# Mutations at the interface of a nanobody and a DUF2250 domain-containing protein

The target was a DUF2250 domain-containing protein: MLWCSWSPSTGRGAAVARLGREELEALRRLRSLISELTPEEHKVFSYIWDNISVGELLFEKDMVHIHGIRKPYLVAMRLRERGLIERGEGCYNLARWLRRLRMKVGRFEELLRVLERPLATL

The starting nanobody, numbered sequentially and not by an antibody scheme, was: EVQLVESGGGLVQPGRSLTLSCAASGFVHYLVWMGWYRQAPGKQRELVAAIQAGEKTYADSVKGRFTISRDNAKNSIYLQMNSLRPEDTALYYCARRRVTLSGGSYLVWGQGTQVTVSS

In silico complex, binder last:
Amino acid sequence: MLWCSWSPSTGRGAAVARLGREELEALRRLRSLISELTPEEHKVFSYIWDNISVGELLFEKDMVHIHGIRKPYLVAMRLRERGLIERGEGCYNLARWLRRLRMKVGRFEELLRVLERPLATL
Amino acid sequence: EVQLVESGGGLVQPGRSLTLSCAASGFVHYLVWMGWYRQAPGKQRELVAAIQAGEKTYADSVKGRFTISRDNAKNSIYLQMNSLRPEDTALYYCARRRVTLSGGSYLVWGQGTQVTVSS
Repeated sequence: MLWCSWSPSTGRGAAVARLGREELEALRRLRSLISELTPEEHKVFSYIWDNISVGELLFEKDMVHIHGIRKPYLVAMRLRERGLIERGEGCYNLARWLRRLRMKVGRFEELLRVLERPLATL
Repeated sequence: EVQLVESGGGLVQPGRSLTLSCAASGFVHYLVWMGWYRQAPGKQRELVAAIQAGEKTYADSVKGRFTISRDNAKNSIYLQMNSLRPEDTALYYCARRRVTLSGGSYLVWGQGTQVTVSS
């Protein structure tokens, strides 16, 4: 049963140099999955990455009114199919296998900076 | 289905330059691995240069002479080939990696563009 009331850390992630073997493998998988995203999927995933858990009503409001995405539910379901998010009761959550990585790397902007480097140097 | 179309090949004299272009028919995310391969007659296809995000890789035989670049707005990559040698004569292919939902990967290829370096 997926929960929706977690209060995620809002601080910046730890230094990239602290990524272990499992986080590096997760980064490689994540880079491959992100590379297949459409522009809409990219926007929705970046939003859920940053929030870690978001209620469906706030998600719908933000995606439609701020980002101009007409059917955010359908985009979220495609991200779920890719294994990037999970659906809880009335919410969307960042997939469990990404939670530790999110805590160490920080916001999506920082993730992109990490993914743009050779992963062997991490 | 996104397709790759190479252009810019031709017949040139040794020491001259060419720029190859590879245009994708649709959106290609900038994190997608893309590369240039070449195949001379009777030889195996070999990687020449690759780009993923901002990271570039080159075969030893072309390092310092060739430069790969990407224009994300045009869904295109380029290969600037300077100081061309007869040994660079080959059919040049553009390739991109695709990742399946099951996690496997494979390359998608263009048709190729011929580069001939001859006096």

All structures and binding outcomes described here were computed predictions, with no experimental measurement behind them.

## The CDR1 loop

The first design carried p.Leu31Val, which was predicted to hurt binding severely. In the starting nanobody, which served as the initial working design, Leu31 lay against Ile34, Ser35 and Leu115 of the target. The variant could not be placed reliably on the target, so its contacts were unknown. Valine is shorter and branches next to the backbone, and it may have fitted this largely hydrophobic patch poorly.

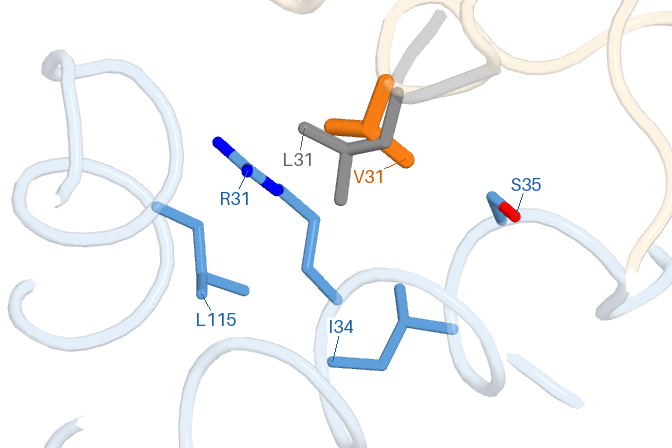
The p.Leu31Val variant laid onto the earlier design's pose, with the old side chain in gray, the new one in orange and target residues Arg31, Ile34, Ser35 and Leu115 in blue. The close-ups each come from a single predicted structure, whose polar contacts are dashed; some don't hold up in repeat predictions, and the text doesn't count them.

The p.His29Thr design was expected to bind less avidly than the working design. His29 had rested on target Ile34 and Ser35 and formed hydrogen bonds with His42 and the backbone of Ile34. No dependable model of the variant complex emerged. Threonine can also form hydrogen bonds, but it probably lacked the reach to bridge these partners.

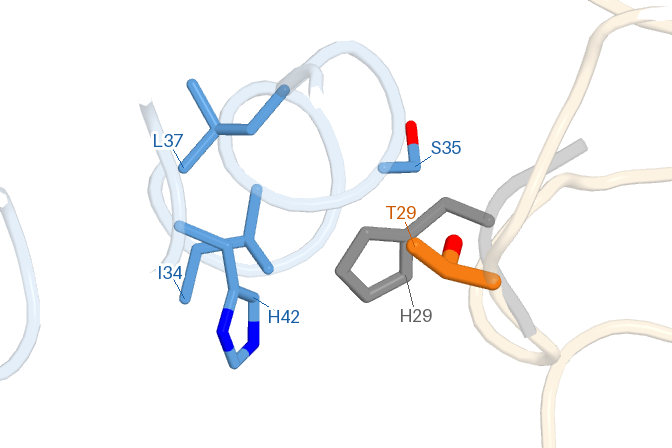
The p.His29Thr mutation beside target Ile34, Ser35, Leu37 and His42.

With p.Leu31Tyr, predicted engagement with the target faded sharply. The binding geometry was uncertain, leaving it unclear what replaced the leucine's contacts with target Ile34, Ser35 and Leu115. Since both a smaller aliphatic residue and a larger aromatic one fared badly, the patch appeared to select for the size and shape of leucine.

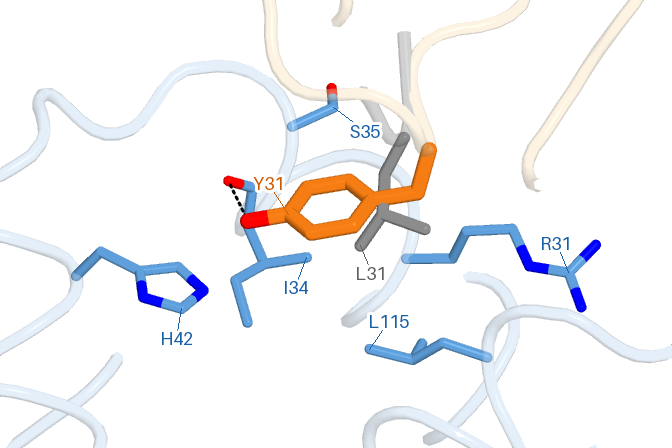
The p.Leu31Tyr mutation among target Arg31, Ile34, Ser35, His42 and Leu115.

## CDR3 and the surface around target Glu36

In the models, p.Val99Arg seemed to do great harm to binding. Val99 had packed against target Ser32 and Glu36, with its backbone hydrogen-bonded to Glu36. An arginine near a glutamate might look attractive, yet the variant had no well-defined position on the target. Its long side chain may have been hard to accommodate where the binder's backbone approached so closely.

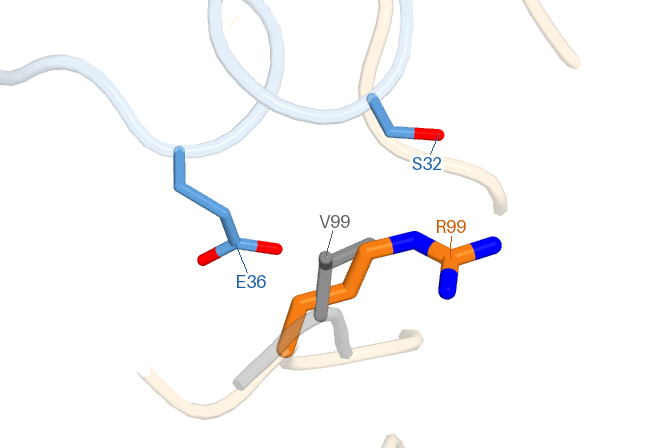
The p.Val99Arg mutation with target Ser32 and Glu36.

The p.Arg96Ser design was predicted to bind less tightly than the working design. Arg96 had formed a salt bridge with target Glu36, which a short, neutral serine cannot reproduce. Loss of that attraction was a plausible cause, although the new complex was too uncertain to confirm it.

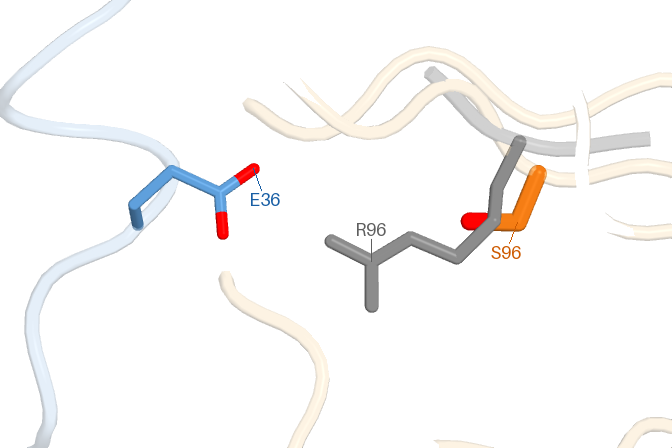
The p.Arg96Ser mutation with target Glu36.

Computed engagement weakened with p.Leu101Phe. Leu101 had leaned on Glu81 and Arg82 in a target helix, charged residues whose side chains also offer stretches of hydrocarbon. A flat, rigid ring may have matched that surface less well than leucine, but no trustworthy placement of the variant was available to show this.

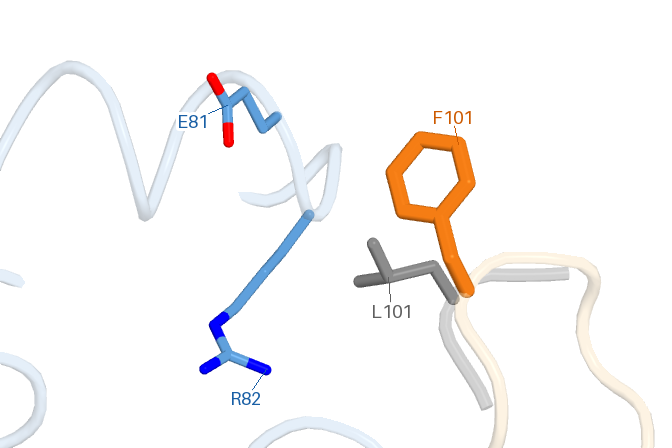
The p.Leu101Phe mutation next to target Glu81 and Arg82.

The mutation p.Arg98Ser was predicted to impair binding greatly. Like Arg96, Arg98 had been paired with target Glu36 in a salt bridge, and its replacement likewise left the complex poorly defined. The heavier penalty suggested that Arg98 was the more important partner for this acidic residue. The starting nanobody remained the working design.

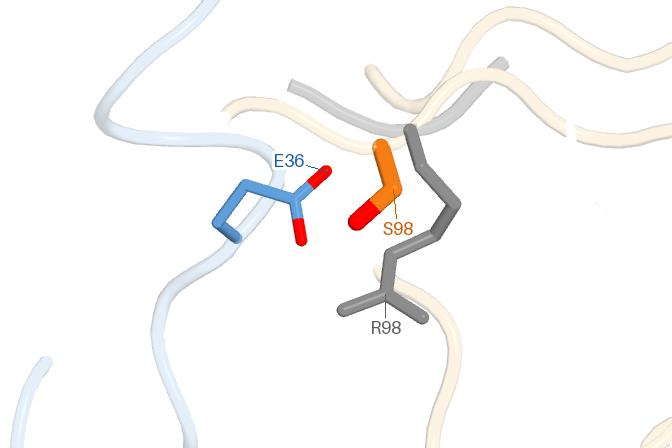
The p.Arg98Ser mutation with target Glu36.

The p.Val99Asn design was expected to bind far more avidly than the working design. Asn99 preserved the valine's packing against target Ser32 and Glu36, as well as the backbone hydrogen bond to Glu36, and added a hydrogen bond to Ser35. A compact amide probably suited this polar helical surface because it could engage a serine in a way that valine's side chain could not. The mutation was carried forward.

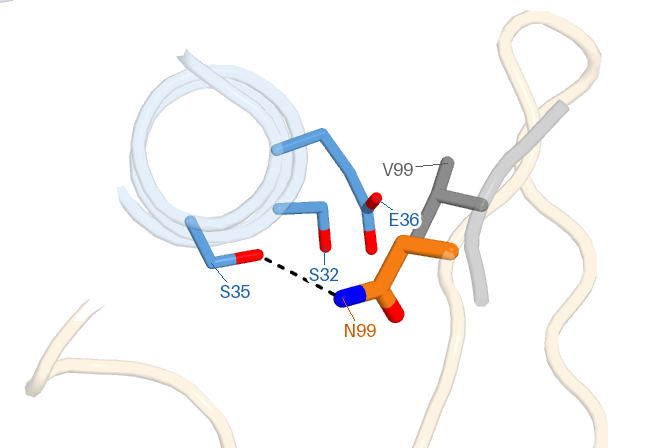
The p.Val99Asn mutation alongside target Ser32, Ser35 and Glu36.

## The target helices bearing Glu116 and Ser32

When p.Tyr30Trp was added to the new working design, modelled engagement declined. Tyr30 had both packed against target Glu116 and formed a hydrogen bond with it. Trp30 kept the packing and reached target Leu112, but the hydrogen bond disappeared. The extra hydrophobic contact apparently did not repay the loss of a polar partner for the glutamate, and tyrosine was retained.

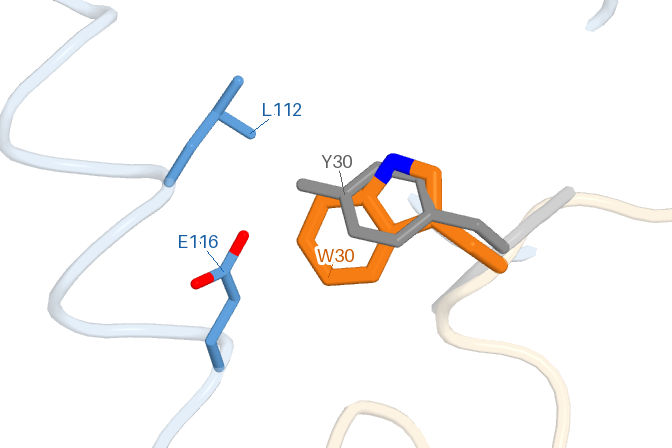
The p.Tyr30Trp mutation with target Leu112 and Glu116.

The next mutation, p.Asn99His, seemed to help predicted binding. His99 kept the backbone hydrogen bond to target Glu36 and the packing against Ser32, and it formed a hydrogen bond with Ser32 in place of the asparagine's bond to Ser35. It no longer packed against Glu36, but binder Arg98 now did. The polar ring may have fitted better against Ser32 while letting the neighboring arginine settle onto the glutamate. His99 entered the working design.

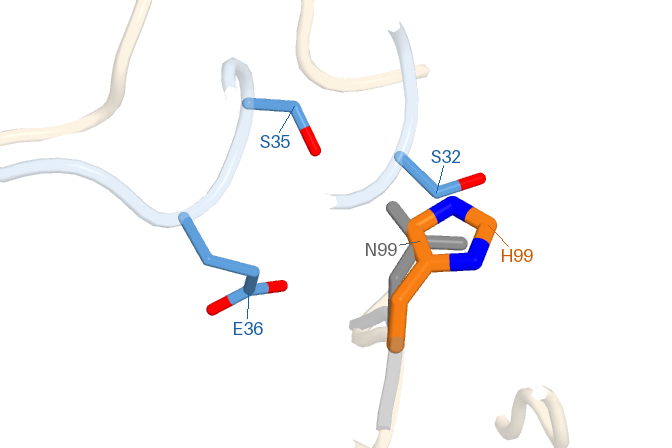
The p.Asn99His mutation beside target Ser32, Ser35 and Glu36.

The p.Ala53Gly design, altered in CDR2, was computed to bind less avidly than the working design. Ala53 had rested against target Glu116, whereas glycine only grazed it, and a new contact between binder Leu31 and Glu116 did not compensate. The methyl group may have supplied useful packing, or glycine may have made the loop too flexible. Alanine was kept.

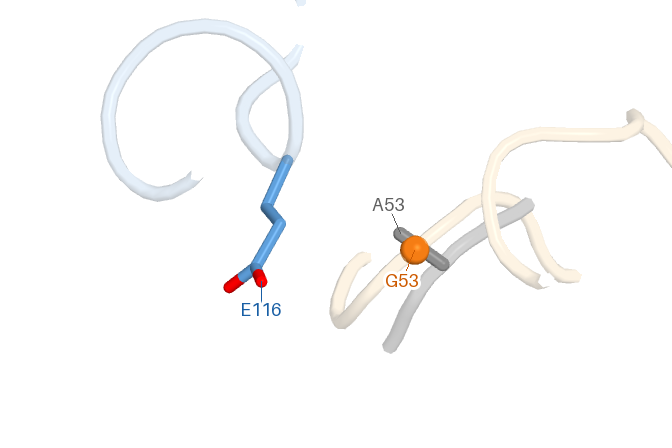
The p.Ala53Gly mutation with target Glu116.

With p.Val32Ala, in CDR1, predicted engagement intensified. Binder Val32 had packed against target Ser35, while Ala32 scarcely reached it, so the contacts alone did not explain the gain. One possibility was that the branched valine crowded the helix and that a smaller residue eased the fit of its neighbors. The working design now carried both Ala32 and His99.

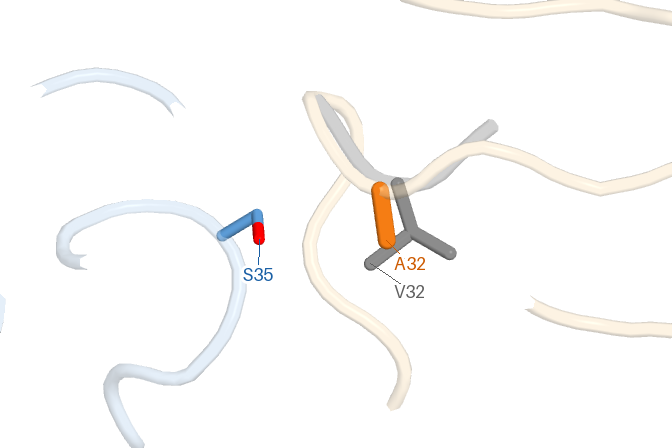
The p.Val32Ala mutation near target Ser35.

On this background, p.His99Val restored the starting residue and was predicted to hurt binding. Both residues packed against target Ser32 and made the backbone hydrogen bond to Glu36; the histidine's earlier hydrogen bond to Ser32 was no longer evident in the working design. The variant even gained contacts, between binder Leu31 and target Arg31 and between binder Leu101 and target Glu81. These changes did not account for the decline, although it agreed with the earlier preference for a moderately sized polar residue here. His99 stayed.

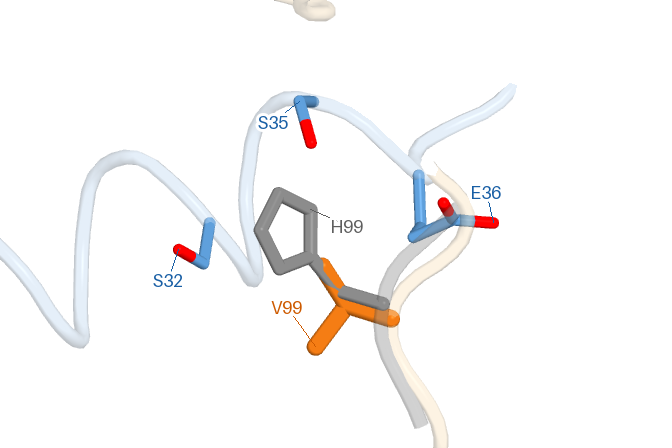
The p.His99Val mutation with target Ser32, Ser35 and Glu36.

## CDR1 and CDR2 opposite target His42 and Glu116

The p.His29Phe design was expected to bind far less avidly than the working design. His29 had lain against target Ile34 and Ser35 and hydrogen-bonded to His42, but Phe29 found no stable contact, and the nanobody shifted on the target. Binder Phe27 left target Thr38 and Pro39, binder Val28 met target Leu37 and His42, and binder Tyr30 exchanged its hydrogen bond to Glu116 for one to His42. A ring without histidine's nitrogen atoms apparently could not hold the loop in register, and the mutation was not retained.

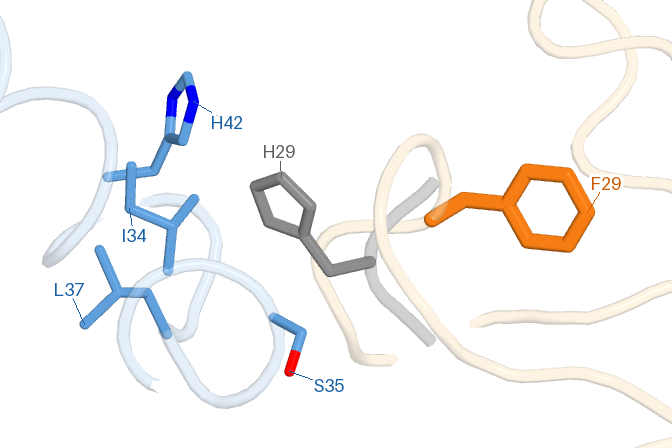
The p.His29Phe mutation with target Ile34, Ser35, Leu37 and His42.

Modelled engagement remained about steady with p.Gly54Leu. Gly54 had made no lasting contact with the target. Leu54 packed against target Glu116 and formed a backbone-to-backbone hydrogen bond with it, and binder Leu31 also came to touch that glutamate. The added contacts brought no clear benefit, perhaps because replacing glycine imposed an offsetting strain on the loop. The working design was left unchanged.

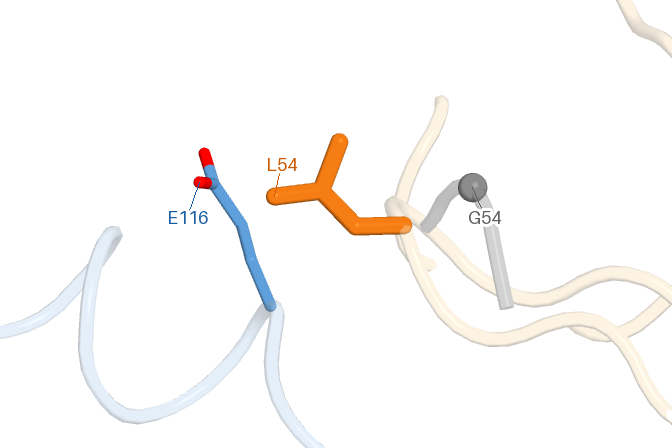
The p.Gly54Leu mutation beside target Glu116.

The mutation p.Tyr30Ile was predicted to damage binding heavily. Ile30 made only glancing contact with target Glu116, losing both the hydrogen bond and the packing that tyrosine had provided. Tryptophan, which kept the packing, had incurred a smaller penalty on an earlier background. Together, these designs suggested that the reach of the aromatic ring and its hydroxyl group each contributed.

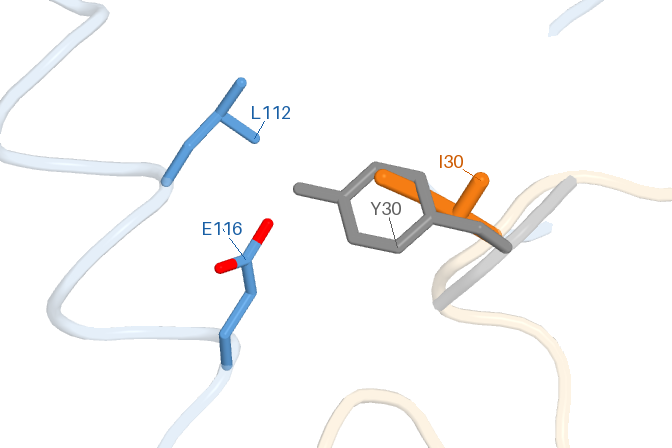
The p.Tyr30Ile mutation with target Leu112 and Glu116.

## The interface as a whole

The best design combined p.Val32Ala and p.Val99His, the latter reached by way of asparagine. It was predicted to bind far better than the starting nanobody, and its interface was modelled with confidence.

Its sequence was: EVQLVESGGGLVQPGRSLTLSCAASGFVHYLAWMGWYRQAPGKQRELVAAIQAGEKTYADSVKGRFTISRDNAKNSIYLQMNSLRPEDTALYYCARRRHTLSGGSYLVWGQGTQVTVSS

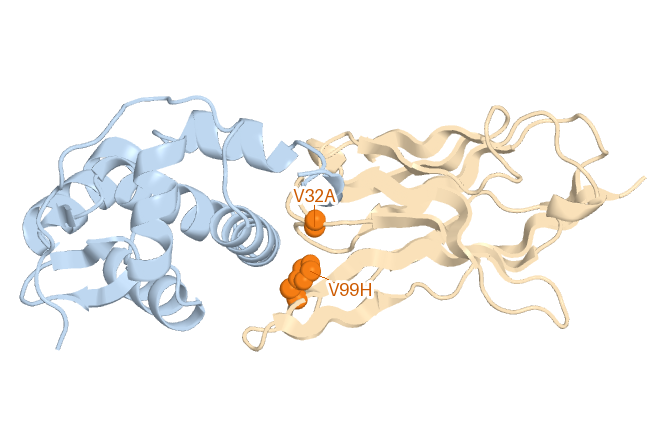
The whole final complex, with the target in pale blue, the binder in pale orange and the side chains that differ from the start as orange spheres.

In CDR1, the predictions favored a close match of both shape and hydrogen bonding. Binder position 31 called for leucine against target Ile34, Ser35 and Leu115, position 29 for a histidine able to bond with target His42, and position 30 for a tyrosine reaching target Glu116. Alanine was preferred to valine at binder position 32, and to glycine at position 53 in CDR2. Binder Phe27 and Glu55 also touched the target, at Thr38 and Pro39 and at Pro118 respectively, but neither was varied.

In CDR3, the predictions favored positive charge facing target Glu36, above all from Arg98. Arg96 was also preferred to serine, although its salt bridge was not seen in the best design. Binder position 99 did best with a medium-sized polar side chain beside target Ser32, histidine ahead of asparagine, with its backbone bonded to Glu36. At position 101, leucine was preferred to phenylalanine against target Arg82.

The changes to avoid, according to the models, were those that removed the polar partners of target Glu36, His42 or Glu116, resized the binder's leucine at position 31, or placed arginine at position 99. Added bulk or contact did not in itself improve predicted binding, which seemed to depend more on how well each side chain's size and polarity suited the surface opposite it.